# An antibody Fv against the helix and strand face of a phage protein

The binder covers a helix of its target, a phage protein, along with the neighbouring strands and a largely hydrophobic patch near the N-terminus. All structures and binding outcomes here come from computed models of the complex, not from measurements.

Target: MSILNELKFIADMCNIPVETGRFSGVPPDIYIVITPLIDLFEVHADNAPGYEVQEARLSLFVKGSYTAIKNAIVRTLLGADFTITDRRYIGHEDDTDYHHYAIDVAKSYEFQLEMEE

Starting design: VH: QVQLVQSGAEVKKPGASVKVSCKGSGYTFWDYDLHWVRQAPGQRLEWIGEIDPAVRPAYYNQKFKGRVTLTVDISASTAYMELSSLRSEDTAVYYCARLPSGFGPYESEAVWGQGTLVTVSS VL: DVVMTQSPLSLPVTPGEPASISCRSSQSLVLLINYNYLNWYLQKPGQSPQLLIYGASNRDSGVPDRFSGSGSGTDFTLKISRVEAEDVGVYYCMQDLEPPYTFGQGTKVEIK

A model of the two together, with the target as the first chain:
């Protein structure tokens, strides 16, 4: 279970391509890059199953107007119980016409070590 | 409950400015963009702009960009719309709103303020 | 700007009868997925707009099932299967795909 896998599923549900490498041919007009940030552990006092907070950046790239897609992504993340820890407009690349918007998210995941029987 | 509560009605003279406030409650204010929409008497609704409270970029209908400024005060959970160089045709009810913005299985969570009448007359 | 055109602009109805409102956009409101960036609002007399339908066909929470939306691309329809007295007001379609977001002229529904 990871934040990267869950964000990938959300992008797939929204039918938004997730870029993981170089394009073959023309790049999509709208796509997402998911970048891991940090993981923090939160362990219970008795060393029972703990939680880890995972963080990732969702970088949105859109040719033309981006606000409708950005808002749809934000609403979907909030509905899936992600915490939005930062949001920022990075800029516009005039040569390619992409707007770049970044959304940083966090979510707690149950961390369990597999124990010997 | 989610609410947007706006400041009271204003009467202004041509050439003045007006600043309308919109206080959000019942939700995490910086999670959602806020939109401003106006409606002149007998006219259709007209989108003025939107602001992202988390990073505070505002986007404006170009019709208003030179005269409107959208700002937020995160600590007060309050958004503001300031319209300058008022004219009689700016007489309208001004709304703040969270608009539907998602797809997928989740509810829209649209919410509108009660509206603020701004009257511009000599 | 995307132009939104509603028809009719005035719709007198008898309670219990159906009503239908058309909305046409000057460009397609579908972008990436088969989601139409088209919303329907009702503004009752003296009130703020209230959302009825989002994404062309999804009823907002608490909206009675007598309201339904349909259409895709540029042509959209709001239907009320049985008009009730509380349904009077002005209905607006709105596109939220391309800024500036724009509204139709409104359709005034009133009891005749």
């Amino acid at each position: 279970m990871s934040i990267l896998n869950e964000l990938k599923f959300i992008a797939d549900m929204c039918n938004i391509p997730v870029e993981t490498g170089r394009f073959s041919g023309v790049p999509p007009d709208i796509y997402i890059v998911i970048t891991p940030l940090i993981d923090l552990f939160e362990v219970h006092a008795d060393n029972a199953p703990g939680y880890e907070v995972q963080e990732a950046r969702l970088s949105l790239f859109v040719k033309g107007s981006y606000t409708a897609i950005k808002n749809a992504i934000v609403r979907t993340l909030l509905g899936a119980d992600f915490t939005i820890t930062d949001r920022r407009y990075i800029g516009h690349e005039d040569d390619t016409d992409y707007h770049h918007y970044a959304i940083d998210v966090a979510k707690s995941y149950e961390f369990q070590l597999e124990m010997e029987e | 409950q989610v609410q947007l509560v706006q400041s009271g009605a204003e009467v202004k003279k041509p050439g003045a400015s007006v600043k309308v406030s919109c206080k959000g409650s019942g939700y995490t204010f910086w999670d959602y963009d806020l939109h401003w929409v106006r409606q002149a008497p007998g006219q259709r609704l007209e989108w003025i702009g939107e602001i992202d409270p988390a990073v505070r970029p505002a986007y404006y209908n170009q019709k208003f960009k030179g005269r409107v400024t959208l700002t937020v005060d995160i600590s007060a959970s309050t958004a503001y719309m300031e319209l300058s160089s008022l004219r009689s045709e700016d007489t309208a009810v001004y709304y703040c709103a969270r608009l539907p913005s998602g797809f997928g299985p989740y509810e829209s969570e649209a919410v509108w303020g009660q509206g603020t009448l701004v009257t511009v007359s000599s | 700007d995307v132009v939104m055109t509603q028809s009719p602009l005035s719709l007198p109805v008898t309670p219990g009868e159906p009503a239908s409102i058309s909305c046409r956009s000057s460009q397609s409101l579908v972008l990436l997925i088969n989601y139409n960036y088209l919303n329907w609002y009702l503004q009752k007399p003296g009130q703020s707009p209230q959302l009825l339908i989002y994404g062309a066909s999804n009823r907002d929470s608490g909206v009675p099932d007598r309201f339904s939306g349909s259409g895709s691309g540029t042509d959209f329809t709001l239907k009320i299967s049985r008009v009730e007295a509380e349904d009077v007001g002005v209905y607006y379609c709105m596109q939220d795909l391309e800024p500036p977001y724009t509204f139709g002229q409104g359709t005034k529904v009133e009891i005749k």

Numbering is sequential along each chain and follows no antibody scheme. Each mutant is made from the current lead, initially the starting design, and compared with it.

## CDR-H3 and CDR-L1 at the hydrophobic patch

Next to the current lead, the mutant with heavy-chain G102L and light-chain L32D is predicted to bind worse. The glycine lies against target A72 and R75, and light-chain L32 packs against target I16 and I30. The mutant has no reliable modelled pose. Crowding the helix or placing a charge against the isoleucines could each be responsible.

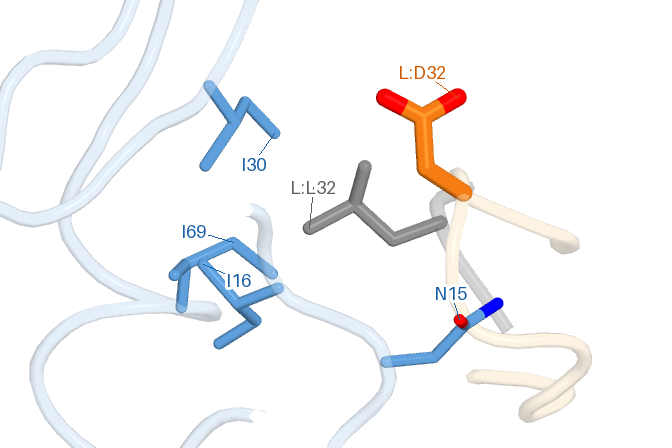
Light-chain L32D, laid onto the earlier pose near target N15, I16, I30 and I69, with the old side chain gray, the new one orange and target residues blue. These views use one predicted model apiece and draw its polar contacts as dashes; some don't hold up in repeat predictions, and the text doesn't count them.

## CDR-H1 between helix and strands

The heavy-chain D31Y mutant seems, in the model, to bind more strongly than the current lead. Both residues touch target L78 and hydrogen-bond to target R87 through their backbone. Tyrosine also packs against target I84 and hydrogen-bonds to its backbone, so a ring probably suits this nonpolar spot better than a carboxylate. D31Y is carried forward.

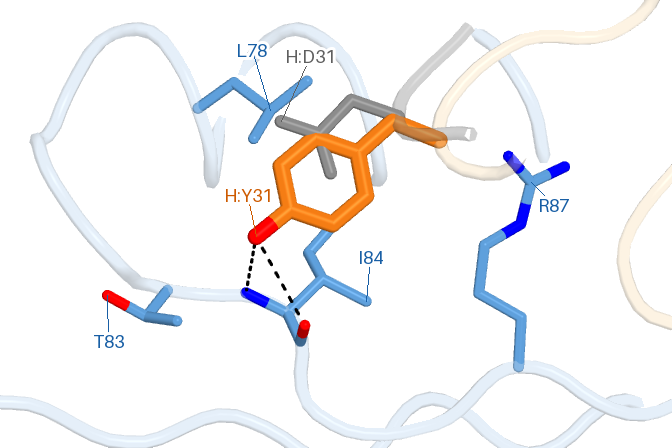
Heavy-chain D31Y with target L78, T83, I84 and R87.

Once heavy-chain D33N and light-chain E98D are introduced, the predicted interaction weakens sharply. The original aspartate forms salt bridges with target K70 and R87 and a hydrogen bond to target N71, while the glutamate only grazes target S65. The mutant cannot be placed confidently, so neither the cause nor each substitution's share is clear.

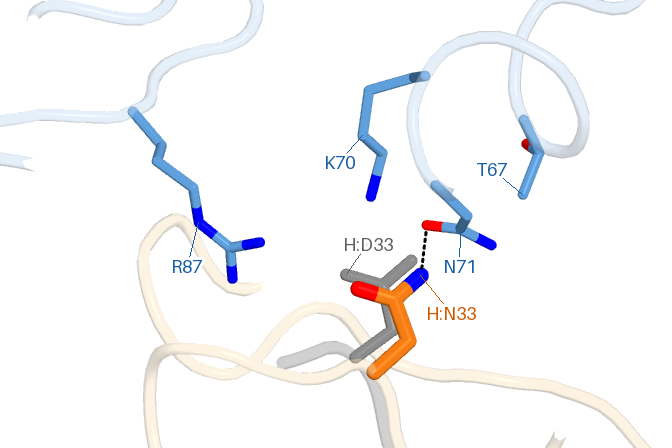
Heavy-chain D33N with target T67, K70, N71 and R87.

## CDR-H3 along the helix

Against the current lead, the mutant with heavy-chain L34M and E107W is predicted to bind better. Position 34 makes no lasting target contact either way, and tryptophan only brushes target R75, to which the glutamate's backbone hydrogen-bonds. Nearby, heavy-chain F103 gains contact with target I73 and a backbone hydrogen bond to target T76, and heavy-chain S108 meets target R75. CDR-H1 loses some contacts, including the tyrosine's bond to target I84. CDR-H3 may be better seated, but neither substitution can be credited alone. Both are kept.

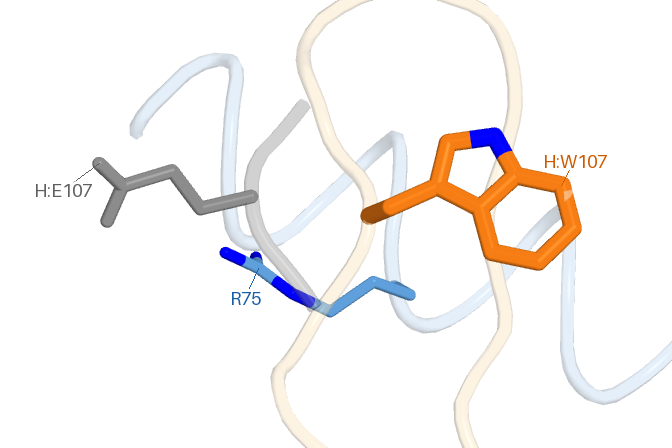
Heavy-chain E107W beside target R75, with the old binder laid onto the new pose.

It appears from the prediction that the heavy-chain G102Y mutant binds far less strongly than the current lead. Glycine skims target A72, R75 and T76, whereas tyrosine skims only A72. Despite some gains nearby, heavy-chain F103 loses its hold on target I73 and T76. The loop probably needs glycine's small size or flexibility here.

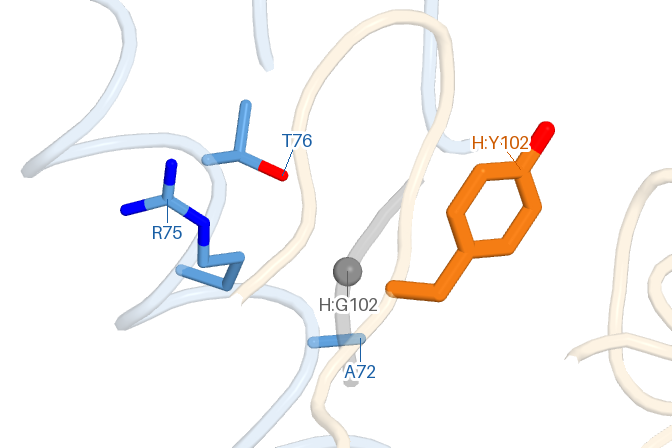
Heavy-chain G102Y with target A72, R75 and T76.

## CDR-H1 and CDR-H2 over the strands

With heavy-chain W30T and D52E in place, the modelled interaction weakens greatly. Threonine keeps the backbone hydrogen bond to target R87 but loses tryptophan's packing against target I84 and R87. Glutamate retains the salt bridge to target K70 but not to R87, perhaps because it is too long. This mutant alone cannot separate the two effects.

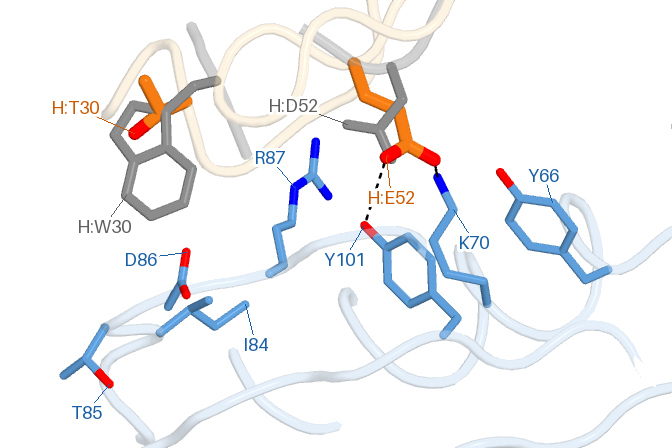
Heavy-chain D52E and W30T with target Y66, K70, I84, T85, D86, R87 and Y101.

Compared with the current lead, the heavy-chain Y31M mutant is expected to bind worse. Methionine keeps the same contacts with target L78, I84 and R87, although heavy-chain F103 loses target I16. The local contacts do not explain the drop, but a flat ring may fit better than a flexible chain.

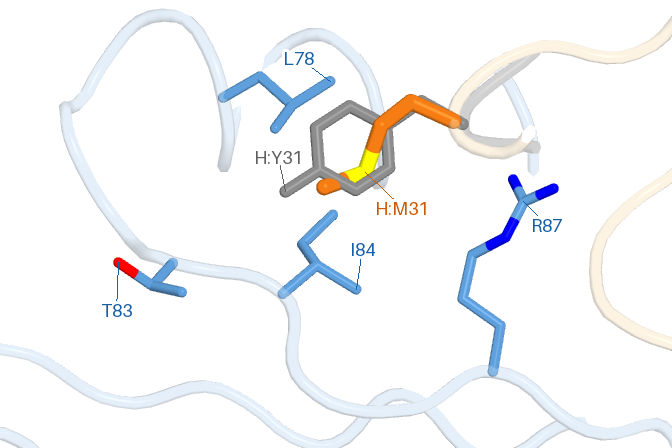
Heavy-chain Y31M with target L78, T83, I84 and R87.

The heavy-chain P57K mutant seems, by prediction, to bind more strongly than the current lead. Proline hardly reaches target Y66, whereas lysine lies against target Y89, and heavy-chain V55 gains contact with target Y101. Longer reach or a freer backbone may be the reason. P57K joins the lead.

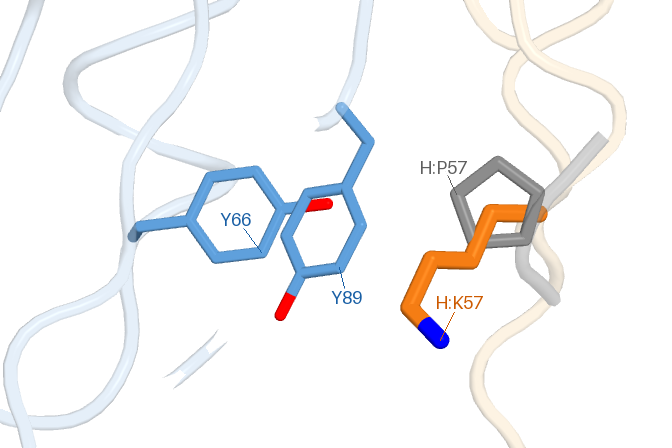
Heavy-chain P57K with target Y66 and Y89.

Once heavy-chain D33A is introduced, the predicted interaction persists at about the same strength. Alanine gives up the salt bridge to target K70 and the hydrogen bond to target N71. These bonds may only just repay the cost of burying a carboxylate, so lost charge alone is unlikely to explain the earlier double mutant containing D33N. The lead keeps aspartate.

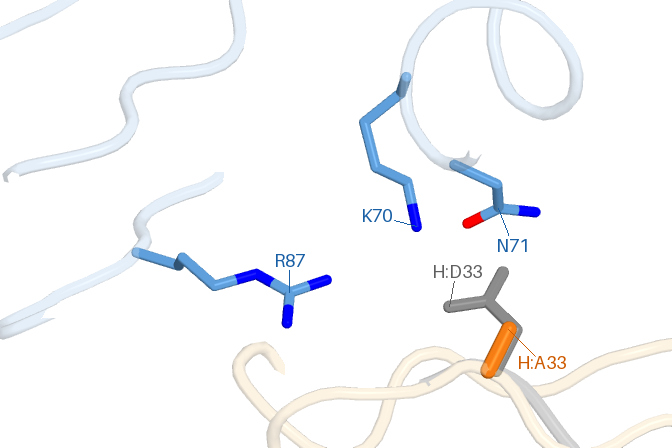
Heavy-chain D33A with target K70, N71 and R87.

Next to the current lead, the heavy-chain D52M mutant is predicted to bind far worse. Aspartate bridges target K70 and R87 and hydrogen-bonds to target Y101, while the mutant yields no dependable pose. A short acidic side chain probably suits this basic site, and methionine cannot balance its charge.

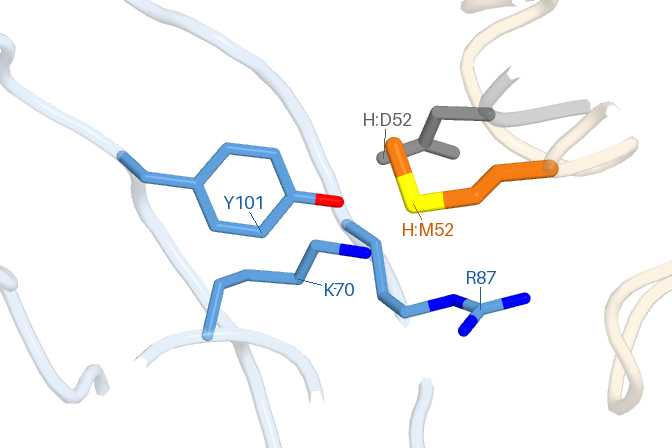
Heavy-chain D52M with target K70, R87 and Y101.

## The helix face and the adjoining patch

In the model, the heavy-chain S101L mutant appears to bind less strongly than the current lead. Both residues rest on target N71, and heavy-chain Y32 loses contact with target R75. The contacts explain little, though a branched hydrophobic group may sit poorly beside the polar asparagine.

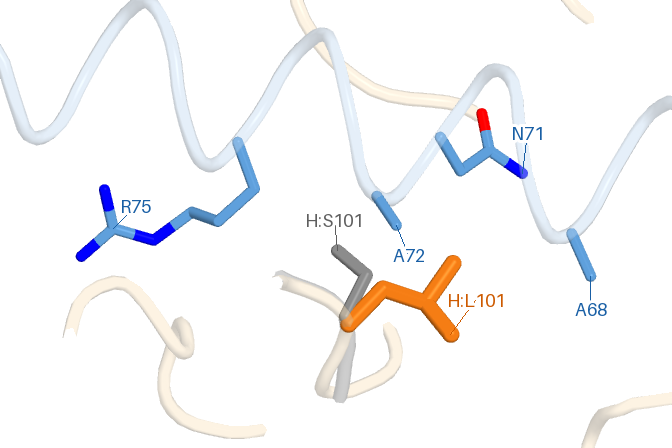
Heavy-chain S101L with target A68, N71, A72 and R75.

After light-chain Y35I is introduced, computed binding is essentially unaltered. Tyrosine touches target C14 and isoleucine makes no consistent contact, suggesting that this packing adds little. The substitution is not kept.

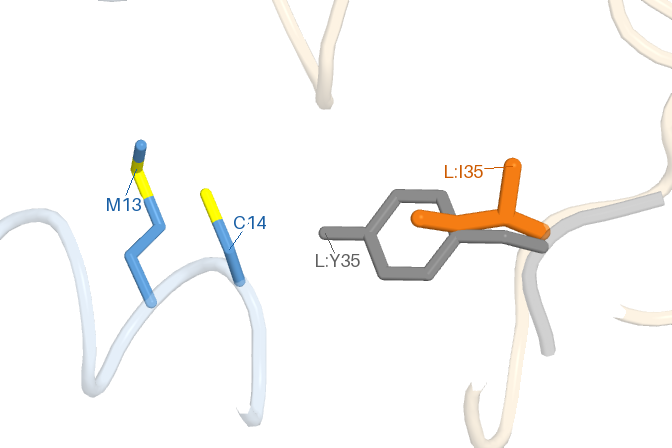
Light-chain Y35I with target M13 and C14.

Beside the current lead, the mutant with heavy-chain S101E and F103I is predicted to bind about equally well. Glutamate stays against target N71. Isoleucine keeps target C14, I16 and A72 but loses I69, I73 and the backbone hydrogen bond to T76. A smaller hydrophobic residue may suffice, or the substitutions may offset each other. Neither is carried forward.

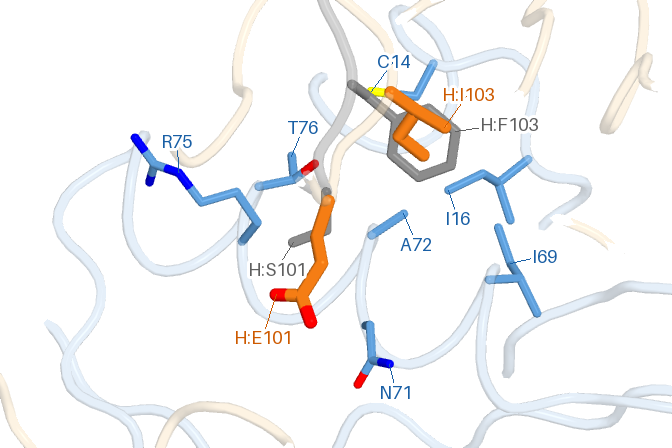
Heavy-chain F103I and S101E with target C14, I16, I69, N71, A72, R75 and T76.

## The strands and the start of the helix

It seems from the model that the heavy-chain V55M mutant binds less strongly than the current lead. Valine nestles among target R87, R88, Y89 and Y101, while methionine touches only R88. The compact, branched shape probably fills this site better.

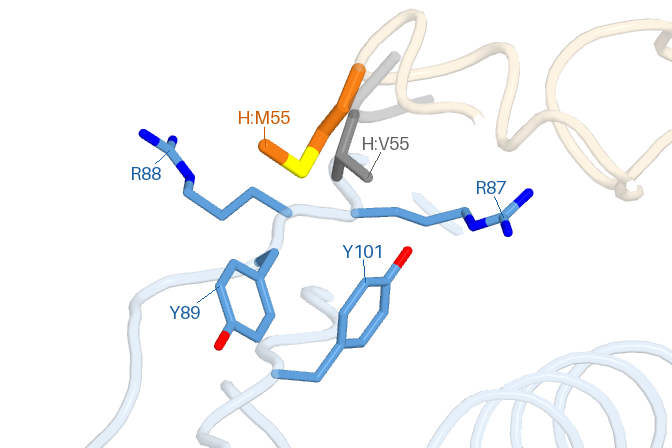
Heavy-chain V55M with target R87, R88, Y89 and Y101.

Once heavy-chain W30T is introduced alone, predicted binding stays about level. Packing against target I84 and R87 disappears, but the backbone hydrogen bond remains. This points to heavy-chain D52E as the likelier cause of the earlier pair's drop, although the lead has since changed. Heavy-chain D52 loses its salt bridge to target R87 here too, so that loss alone is an insufficient explanation. Tryptophan is retained.

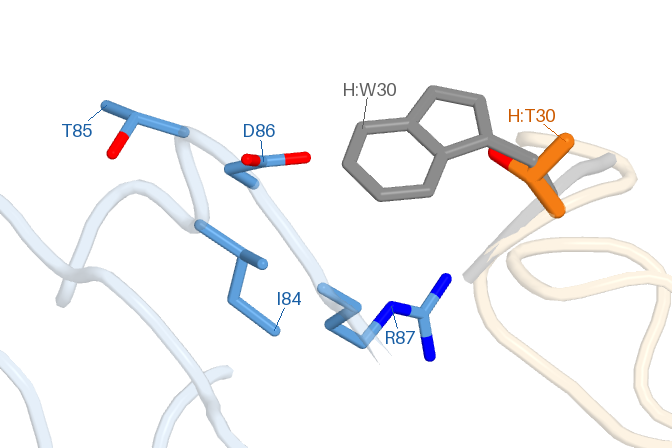
Heavy-chain W30T with target I84, T85, D86 and R87.

Relative to the current lead, the light-chain Y101L mutant is expected to bind about equally well. Tyrosine hydrogen-bonds to target T67 and leucine makes no stable contact, so the bond appears dispensable. The lead is unchanged.

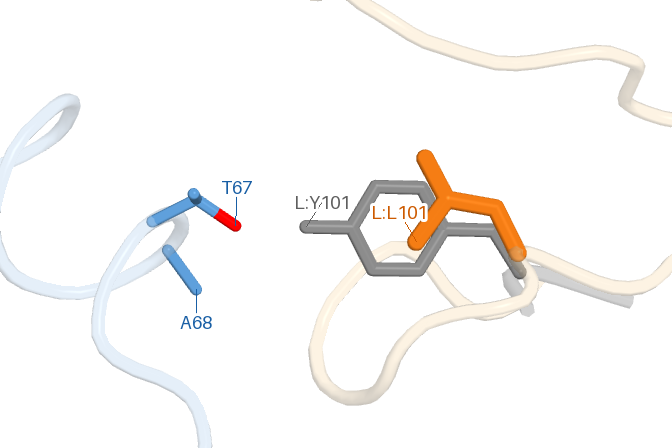
Light-chain Y101L with target T67 and A68.

## The whole interface

The best design carries heavy-chain D31Y, L34M, P57K and E107W. It has a confidently modelled interface and is predicted to bind far better than the starting design.

Final design: VH: QVQLVQSGAEVKKPGASVKVSCKGSGYTFWYYDMHWVRQAPGQRLEWIGEIDPAVRKAYYNQKFKGRVTLTVDISASTAYMELSSLRSEDTAVYYCARLPSGFGPYWSEAVWGQGTLVTVSS VL: DVVMTQSPLSLPVTPGEPASISCRSSQSLVLLINYNYLNWYLQKPGQSPQLLIYGASNRDSGVPDRFSGSGSGTDFTLKISRVEAEDVGVYYCMQDLEPPYTFGQGTKVEIK

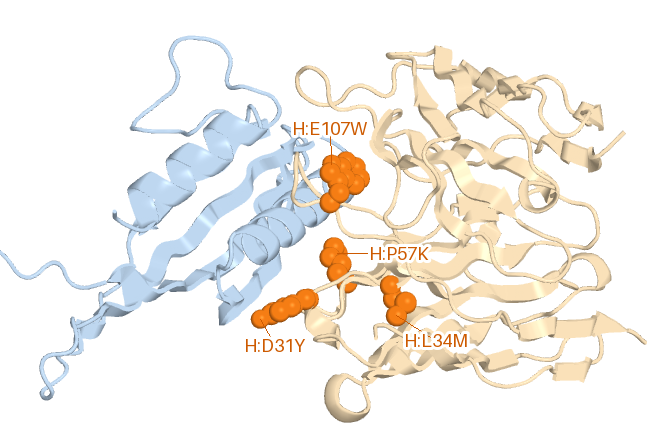
The final complex, with the target pale blue, the binder pale orange and side chains that differ from the start as orange spheres.

On the strand side, the predictions favor aspartate at heavy-chain 52 between target K70 and R87, compact valine at heavy-chain 55, lysine at heavy-chain 57 against target Y89, and an aromatic ring at heavy-chain 31 beside target L78. Along the helix, they favor a polar residue at heavy-chain 101, glycine at 102 and a hydrophobic residue at 103, with heavy-chain M34 and W107 supported only as a pair.

Heavy-chain 30 and 33 and light-chain 35 and 101 each tolerate a smaller residue, so a visible contact need not be an important one. The predictions disfavor bulk at heavy-chain 102, longer side chains at heavy-chain 52 and 55, methionine at heavy-chain 31, leucine at heavy-chain 101 and, less certainly, a charge facing target I16 and I30.